Student: The target is acylphosphatase from Chitinophagaceae: MQKTVAITVRGKVQGVWFRRYTLEKAQQLLLTGTVRNTPDGDVAVVATGTEDQLADFIEWCWMGSPKSKVTSVTVEDKELQKFEGFEVVR

The starting nanobody, numbered sequentially along its chain, is: QVQLVESGGGLVQAGASLRLSCAASGSIELYRPIAMGWYRQAPGKQRELVAAIIDKTGGTNYADSVKGRFTISRDRAKNMVYLQMNSLKPEDTAVYYCNFLLLRGMRSYDSWGQGTQVTVSS

The predicted pose of the binder on its target:
Amino acid sequence: MQKTVAITVRGKVQGVWFRRYTLEKAQQLLLTGTVRNTPDGDVAVVATGTEDQLADFIEWCWMGSPKSKVTSVTVEDKELQKFEGFEVVR
Amino acid sequence: QVQLVESGGGLVQAGASLRLSCAASGSIELYRPIAMGWYRQAPGKQRELVAAIIDKTGGTNYADSVKGRFTISRDRAKNMVYLQMNSLKPEDTAVYYCNFLLLRGMRSYDSWGQGTQVTVSS
Repeated sequence: MQKTVAITVRGKVQGVWFRRYTLEKAQQLLLTGTVRNTPDGDVAVVATGTEDQLADFIEWCWMGSPKSKVTSVTVEDKELQKFEGFEVVR
Repeated sequence: QVQLVESGGGLVQAGASLRLSCAASGSIELYRPIAMGWYRQAPGKQRELVAAIIDKTGGTNYADSVKGRFTISRDRAKNMVYLQMNSLKPEDTAVYYCNFLLLRGMRSYDSWGQGTQVTVSS
């Protein structure tokens, strides 16, 4: 059963290739959705997949890209949304 | 509900060690733990992340100011998380809080303890 979540990743997470690594990890986990930088300095993800795929992805977000310093991750459930793939959005 | 209790704080001299413990209790079995961590807040400063550990993999993340001196660990069976603090400095003085990031469904819940004081004198 697929679900959709909104994830907010906070810390030193912009300017560290975070969105590129997010795309690669989401593809490895067969997730669809989007990732973008926010004006507040965060990274926002909307992702659709199974509960297990999403939980693994959330754990990955906590580690982040090699140069990132993640300090918090917040997750909210959303109504199911379907996406064609996973993409970086501006 | 999940309750967290920190212990192991105290007053020590610079260069000493302390080990903090955090015990989770209550309805923890209704949640999926994702990450556990230690944060600290010194007077007049914002709360900052000290160390975090990923529940499933055991991967860790440390603040730059504590790398090489502090070690986070956990005991998954007992729902405990620990912070070994070596080579303590006066600037480590703060209230230390543990935090569990938990999922129920696909919504995250943060659980926080009341804090334990660590004071490092020169």

Tutor: All structures and binding changes here are computed predictions, with no measurement to confirm them.

Student: Would a variant with I to A at position 34 be preferred over the starting design?

Tutor: No, the starting design is predicted to bind far better. The binder's I34, in CDR1, rests against target E59, and with alanine no reliable binding pose emerges. A methyl group is probably too short to support that contact.

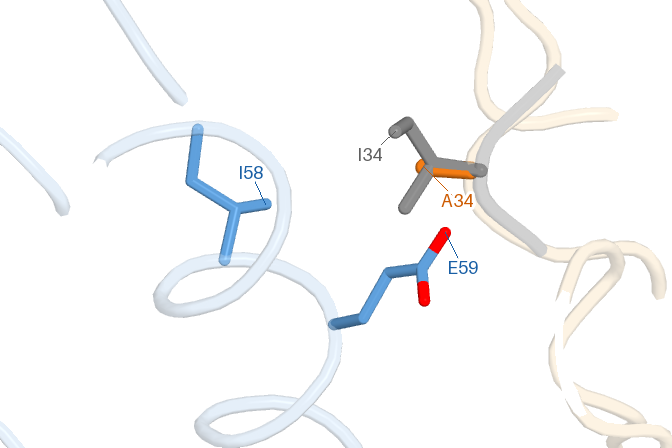
I to A at position 34, overlaid on the earlier pose, with the old side chain gray, the new one orange and target I58 and E59 blue. These views use one predicted model apiece and draw its polar contacts as dashes; the description keeps to bonds found in a majority of the models.

Student: Do R to F at position 32 and R to E at position 107 make a stronger binder?

Tutor: No, a far weaker one in the prediction, with no dependable pose. The binder's R32 in CDR1 forms a salt bridge with target D52, while its R107 in CDR3 grazes target V75 and D77. Losing positive charge near acidic residues plausibly hurts, but the two changes cannot be separated.

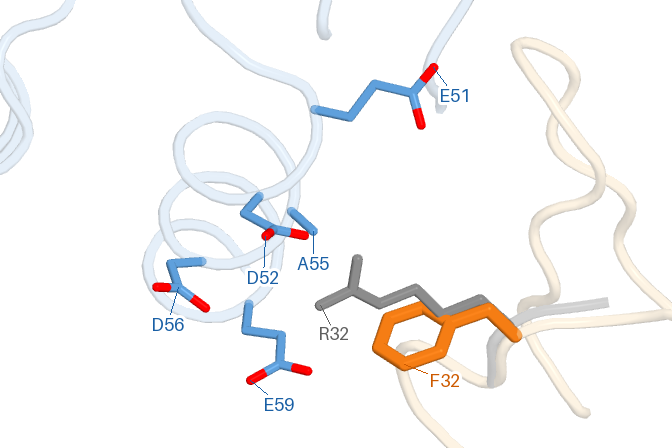
R to F at position 32, overlaid on the earlier pose, near target D52, A55 and D56.

Student: Does binding get worse or better with D to Y at position 55 and K to R at position 56?

Tutor: Better, the prediction says, so both CDR2 changes carry forward. Arginine keeps lysine's salt bridge to target D56 and adds one to E59, perhaps because its broad charged group spans both acids. Neither residue at 55 touches the target steadily, and binder S108 gains contact with target T74. Neither change is tested alone here.

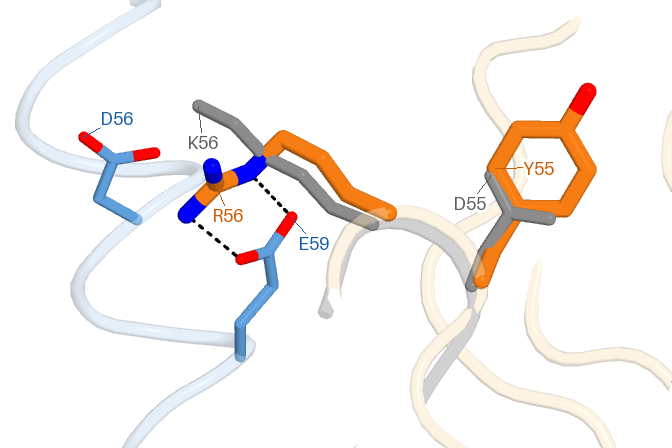
K to R at position 56 and D to Y at position 55, with target D56 and E59.

Student: Would R to K at position 107 be preferred over the best design so far?

Tutor: No, neither is predicted to bind better, so arginine stays. Both side chains are positive and only skim the target strand around V75 and D77, which may explain the indifference.

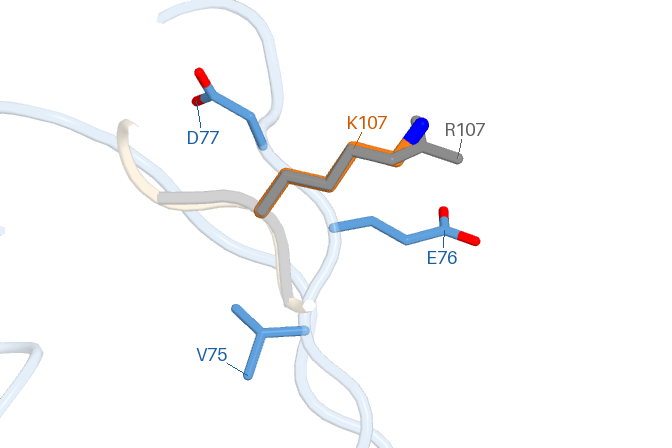
R to K at position 107, with target V75, E76 and D77.

Student: Is the binder stronger with A to S at position 35 and D to N at position 110?

Tutor: No, it is predicted to be weaker, and both are dropped. Serine in CDR1 keeps alanine's contact with target W62 and adds a hydrogen bond, while N110 in CDR3 newly brushes target T74. Despite some gains elsewhere, binder L101 loses target W62, and binder M106 loses target V5 and E51. That lost packing may outweigh the new bonds.

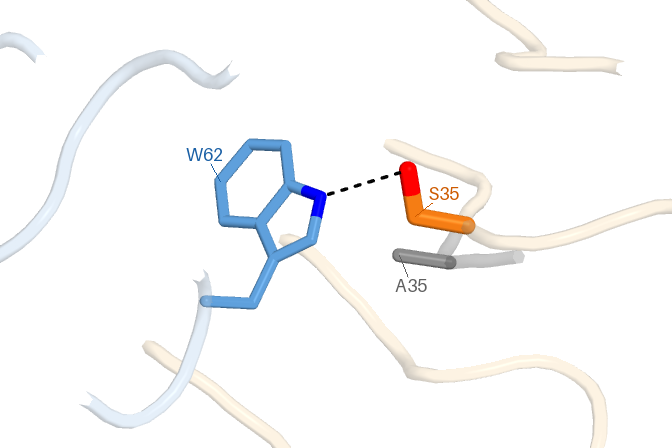
A to S at position 35, with target W62.

Student: Is binding worse or better with I to G at position 54?

Tutor: Better, as modelled, and glycine is kept. This CDR2 isoleucine lies against target E59, W62 and M63, whereas glycine hardly reaches the surface. However, binder I34 gains target A55 and I58, and binder R56 trades its packing and salt bridge with target E59 for a backbone hydrogen bond. Removing bulk seems to let neighboring residues settle differently.

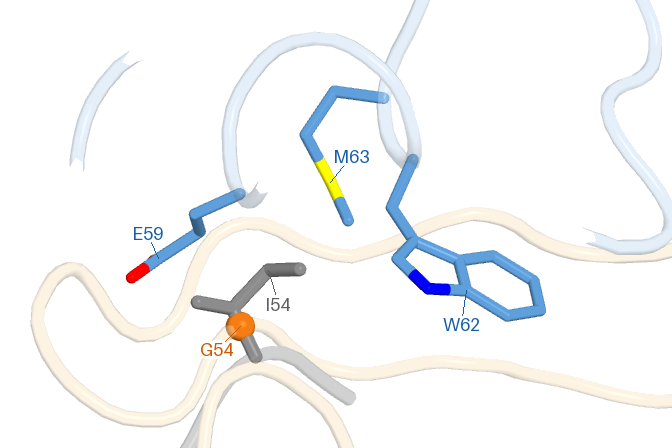
I to G at position 54, with target E59, W62 and M63.

Student: Would A to V at position 52 be preferred for engaging the target?

Tutor: Yes, it is predicted to bind better and joins the best design so far. Both residues at this CDR2 position touch target W62. The partner is unchanged, but valine may cover more of its nonpolar ring.

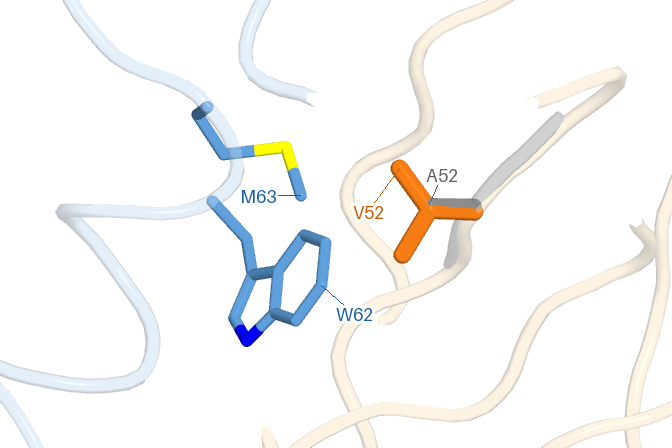
A to V at position 52, with target W62 and M63.

Student: Do G to S at position 54 and Y to M at position 55 give a stronger binder?

Tutor: No, predicted binding is far weaker, and the variant cannot be placed with confidence. Beforehand, both positions only graze target E59, and glycine also M63, so the contacts do not explain so large a loss. An altered CDR2 shape is one possibility.

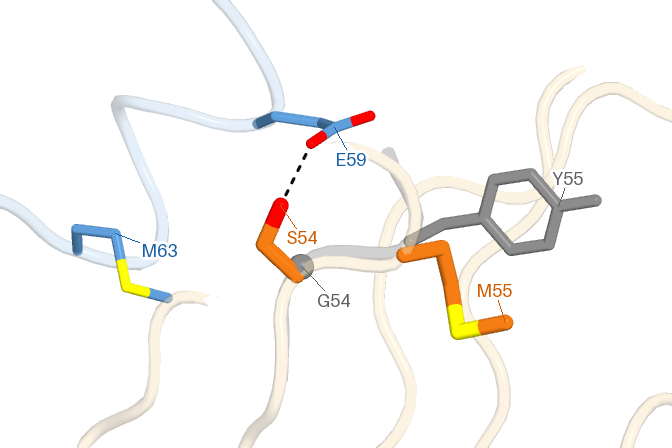
G to S at position 54 and Y to M at position 55, with target E59 and M63.

Student: Which way does binding go with R to W at position 56 and S to K at position 108?

Tutor: It is expected to get worse. Tryptophan still contacts target E59 but cannot form the salt bridge to D56. In CDR3, binder S108 sits against target T74 and V75 and makes two hydrogen bonds to the V75 backbone; lysine instead bonds to the backbone of target V73. Framework Y39 also loses its bond to target T71. Either change could be responsible.

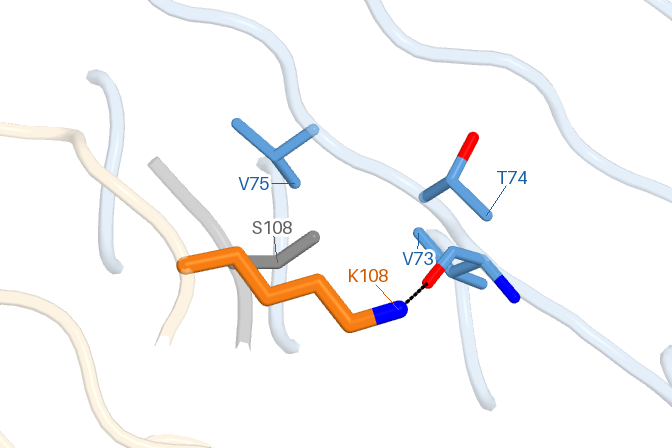
S to K at position 108, with target V73, T74 and V75.

Student: Would I to V at position 34 with G to F at position 59 be preferred?

Tutor: No, predicted binding is about the same, so neither is kept. Valine holds target I58 and E59 but loses A55, which binder L103 picks up. Phenylalanine in CDR2 lies across target E59, W62 and M63, where glycine only brushes M63. A loss and a gain may cancel, or both may matter little.

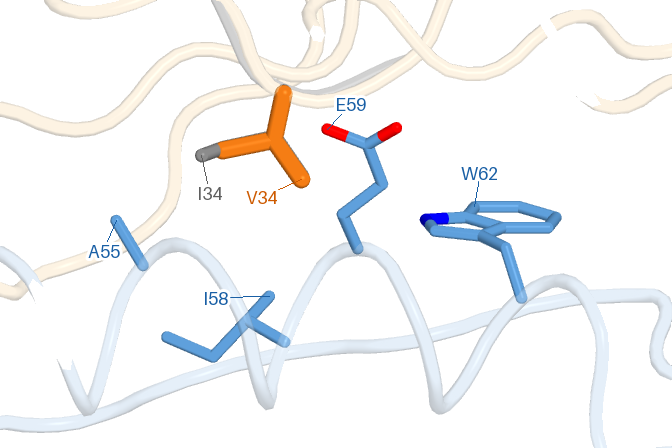
I to V at position 34, with target A55, I58, E59 and W62.

Student: Is a variant with I to F at position 34 and G to I at position 59 stronger?

Tutor: No, far weaker by prediction. Phenylalanine keeps target I58 but exchanges A55 and E59 for W62. The new isoleucine leans on target M63, and binder N61 loses its hydrogen bond to that residue's backbone. The ring may be too bulky against this helix, though the trial does not isolate it.

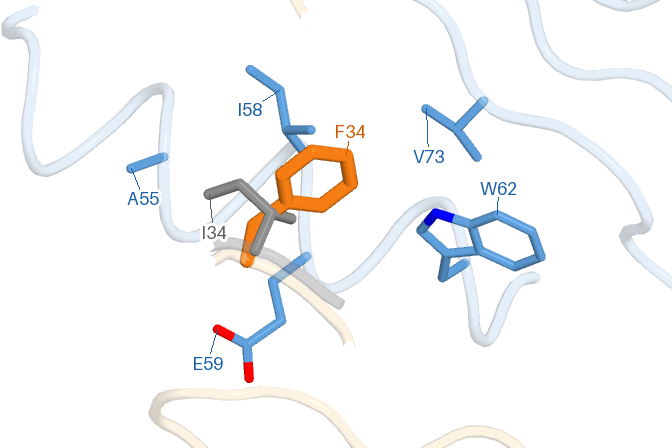
I to F at position 34, with target A55, I58, E59, W62 and V73.

Student: Does M to F at position 106 make binding worse or better?

Tutor: Far worse, according to the prediction. This CDR3 methionine nestles against target V5, E51 and L54. Phenylalanine keeps the first two and adds target K3 and D77, including a backbone hydrogen bond, but loses L54. A flexible chain probably reaches into that recess more easily than a rigid ring.

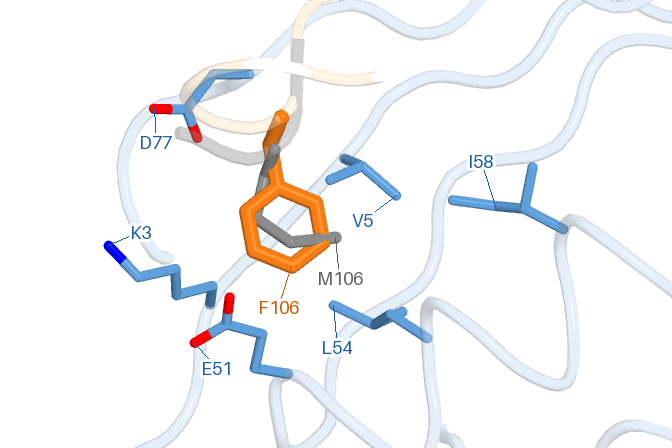
M to F at position 106, with target K3, V5, E51, L54 and D77.

Student: Would R to K at position 56 with L to N at position 101 be preferred?

Tutor: Yes, the pair is predicted to bind better, and both carry forward. Lysine retains the salt bridge to target D56 and the backbone bond to E59, with less packing. In CDR3, asparagine preserves leucine's contact with target W62 and adds hydrogen bonds to W62 and the V73 backbone. Binder L103 also gains target A55. The new bonds are a plausible cause, but the credit belongs to the pair.

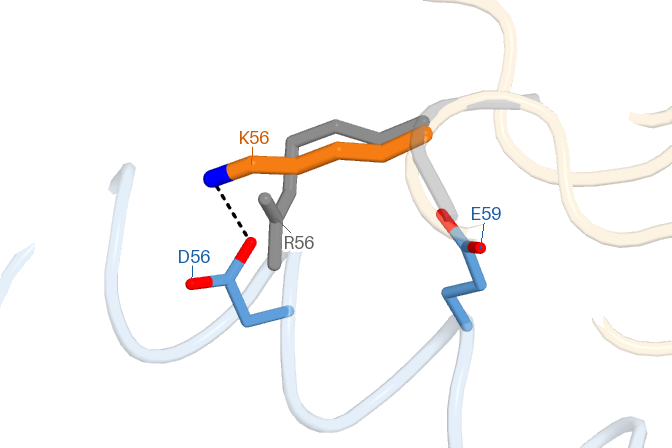
R to K at position 56, with target D56 and E59.

Student: Is the binder stronger with G to D at position 54?

Tutor: No, it is modelled as weaker. Where glycine leaves room, aspartate presses on target E59 and M63, placing negative charge beside that glutamate. Binder I34 loses target A55, and binder T57 loses its packing against target E59. Repulsion and crowding probably both contribute.

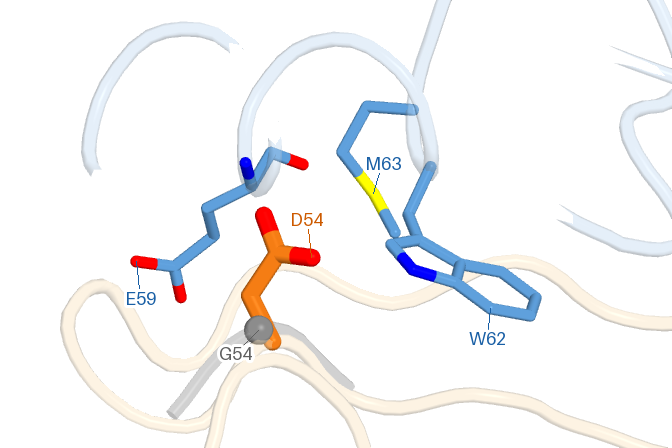
G to D at position 54, with target E59, W62 and M63.

Student: Is binding worse or better with Y to D at position 55?

Tutor: Most likely neither, by the prediction, so tyrosine stays. Both residues make only glancing contact with target E59, which may be why an acid is tolerated here.

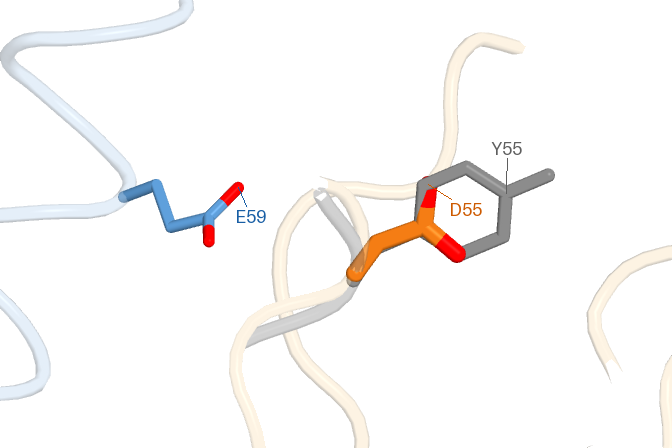
Y to D at position 55, with target E59.

Student: Would I to F at position 34 with S to T at position 108 be preferred?

Tutor: No, the best design so far is predicted to bind far better. Phenylalanine again trades target A55 and E59 for W62, while threonine touches target V75 without serine's hydrogen bonds. Binder R32 gains a salt bridge to target D56, but binder Y39 and N61 lose their bonds to the target backbone. Both trials with F34 fare badly, which casts suspicion on it without isolating it.

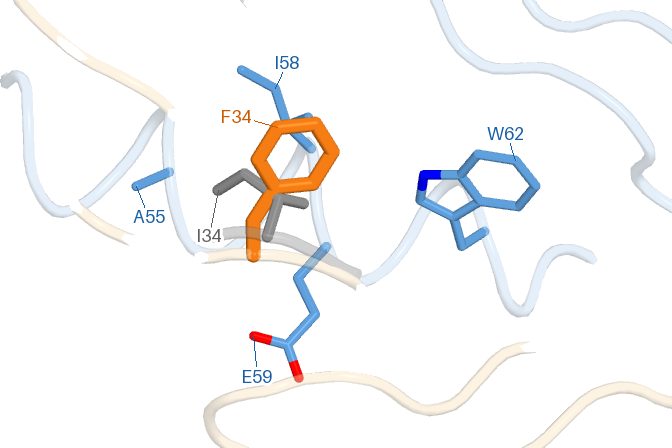
I to F at position 34, with target A55, I58, E59 and W62.

Student: Which design is best overall?

Tutor: The one from the thirteenth trial, predicted to bind far better than the start. It carries V52, G54, Y55 and N101, with position 56 back to lysine.

Its sequence is: QVQLVESGGGLVQAGASLRLSCAASGSIELYRPIAMGWYRQAPGKQRELVAVIGYKTGGTNYADSVKGRFTISRDRAKNMVYLQMNSLKPEDTAVYYCNFNLLRGMRSYDSWGQGTQVTVSS

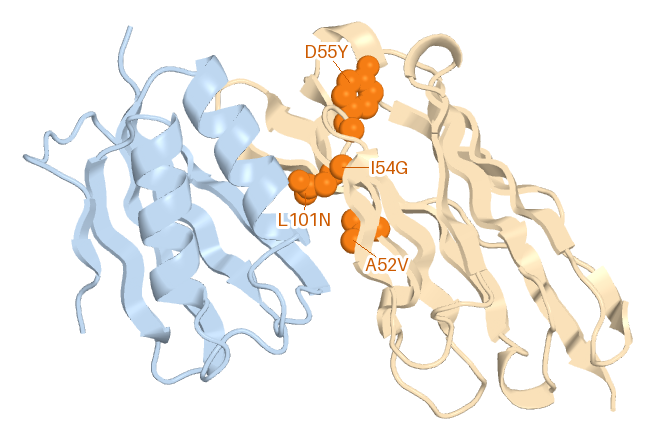
The final complex, with the target pale blue, the binder pale orange and side chains that differ from the start as orange spheres.

Student: What does this target want from a binder?

Tutor: Along the target's acidic helix, the predictions favor positive binder residues at 32 and 56, facing target D52 and D56, and a medium, branched nonpolar residue at 34. Around target W62, they favor a binder with alanine at 35, valine at 52, glycine at 54 and, tested only in a pair, asparagine at 101. Toward the strands, they favor a small serine at 108 bonding to the backbone of target V75, and a flexible methionine at 106 reaching target V5 and L54.

They disfavor alanine at binder position 34, aspartate at 54 and phenylalanine at 106. Paired changes also argue against phenylalanine at 34, larger residues at 108 and removing the positive charges. Extra contacts alone do not assure better predicted binding, especially when existing packing or backbone bonds are lost.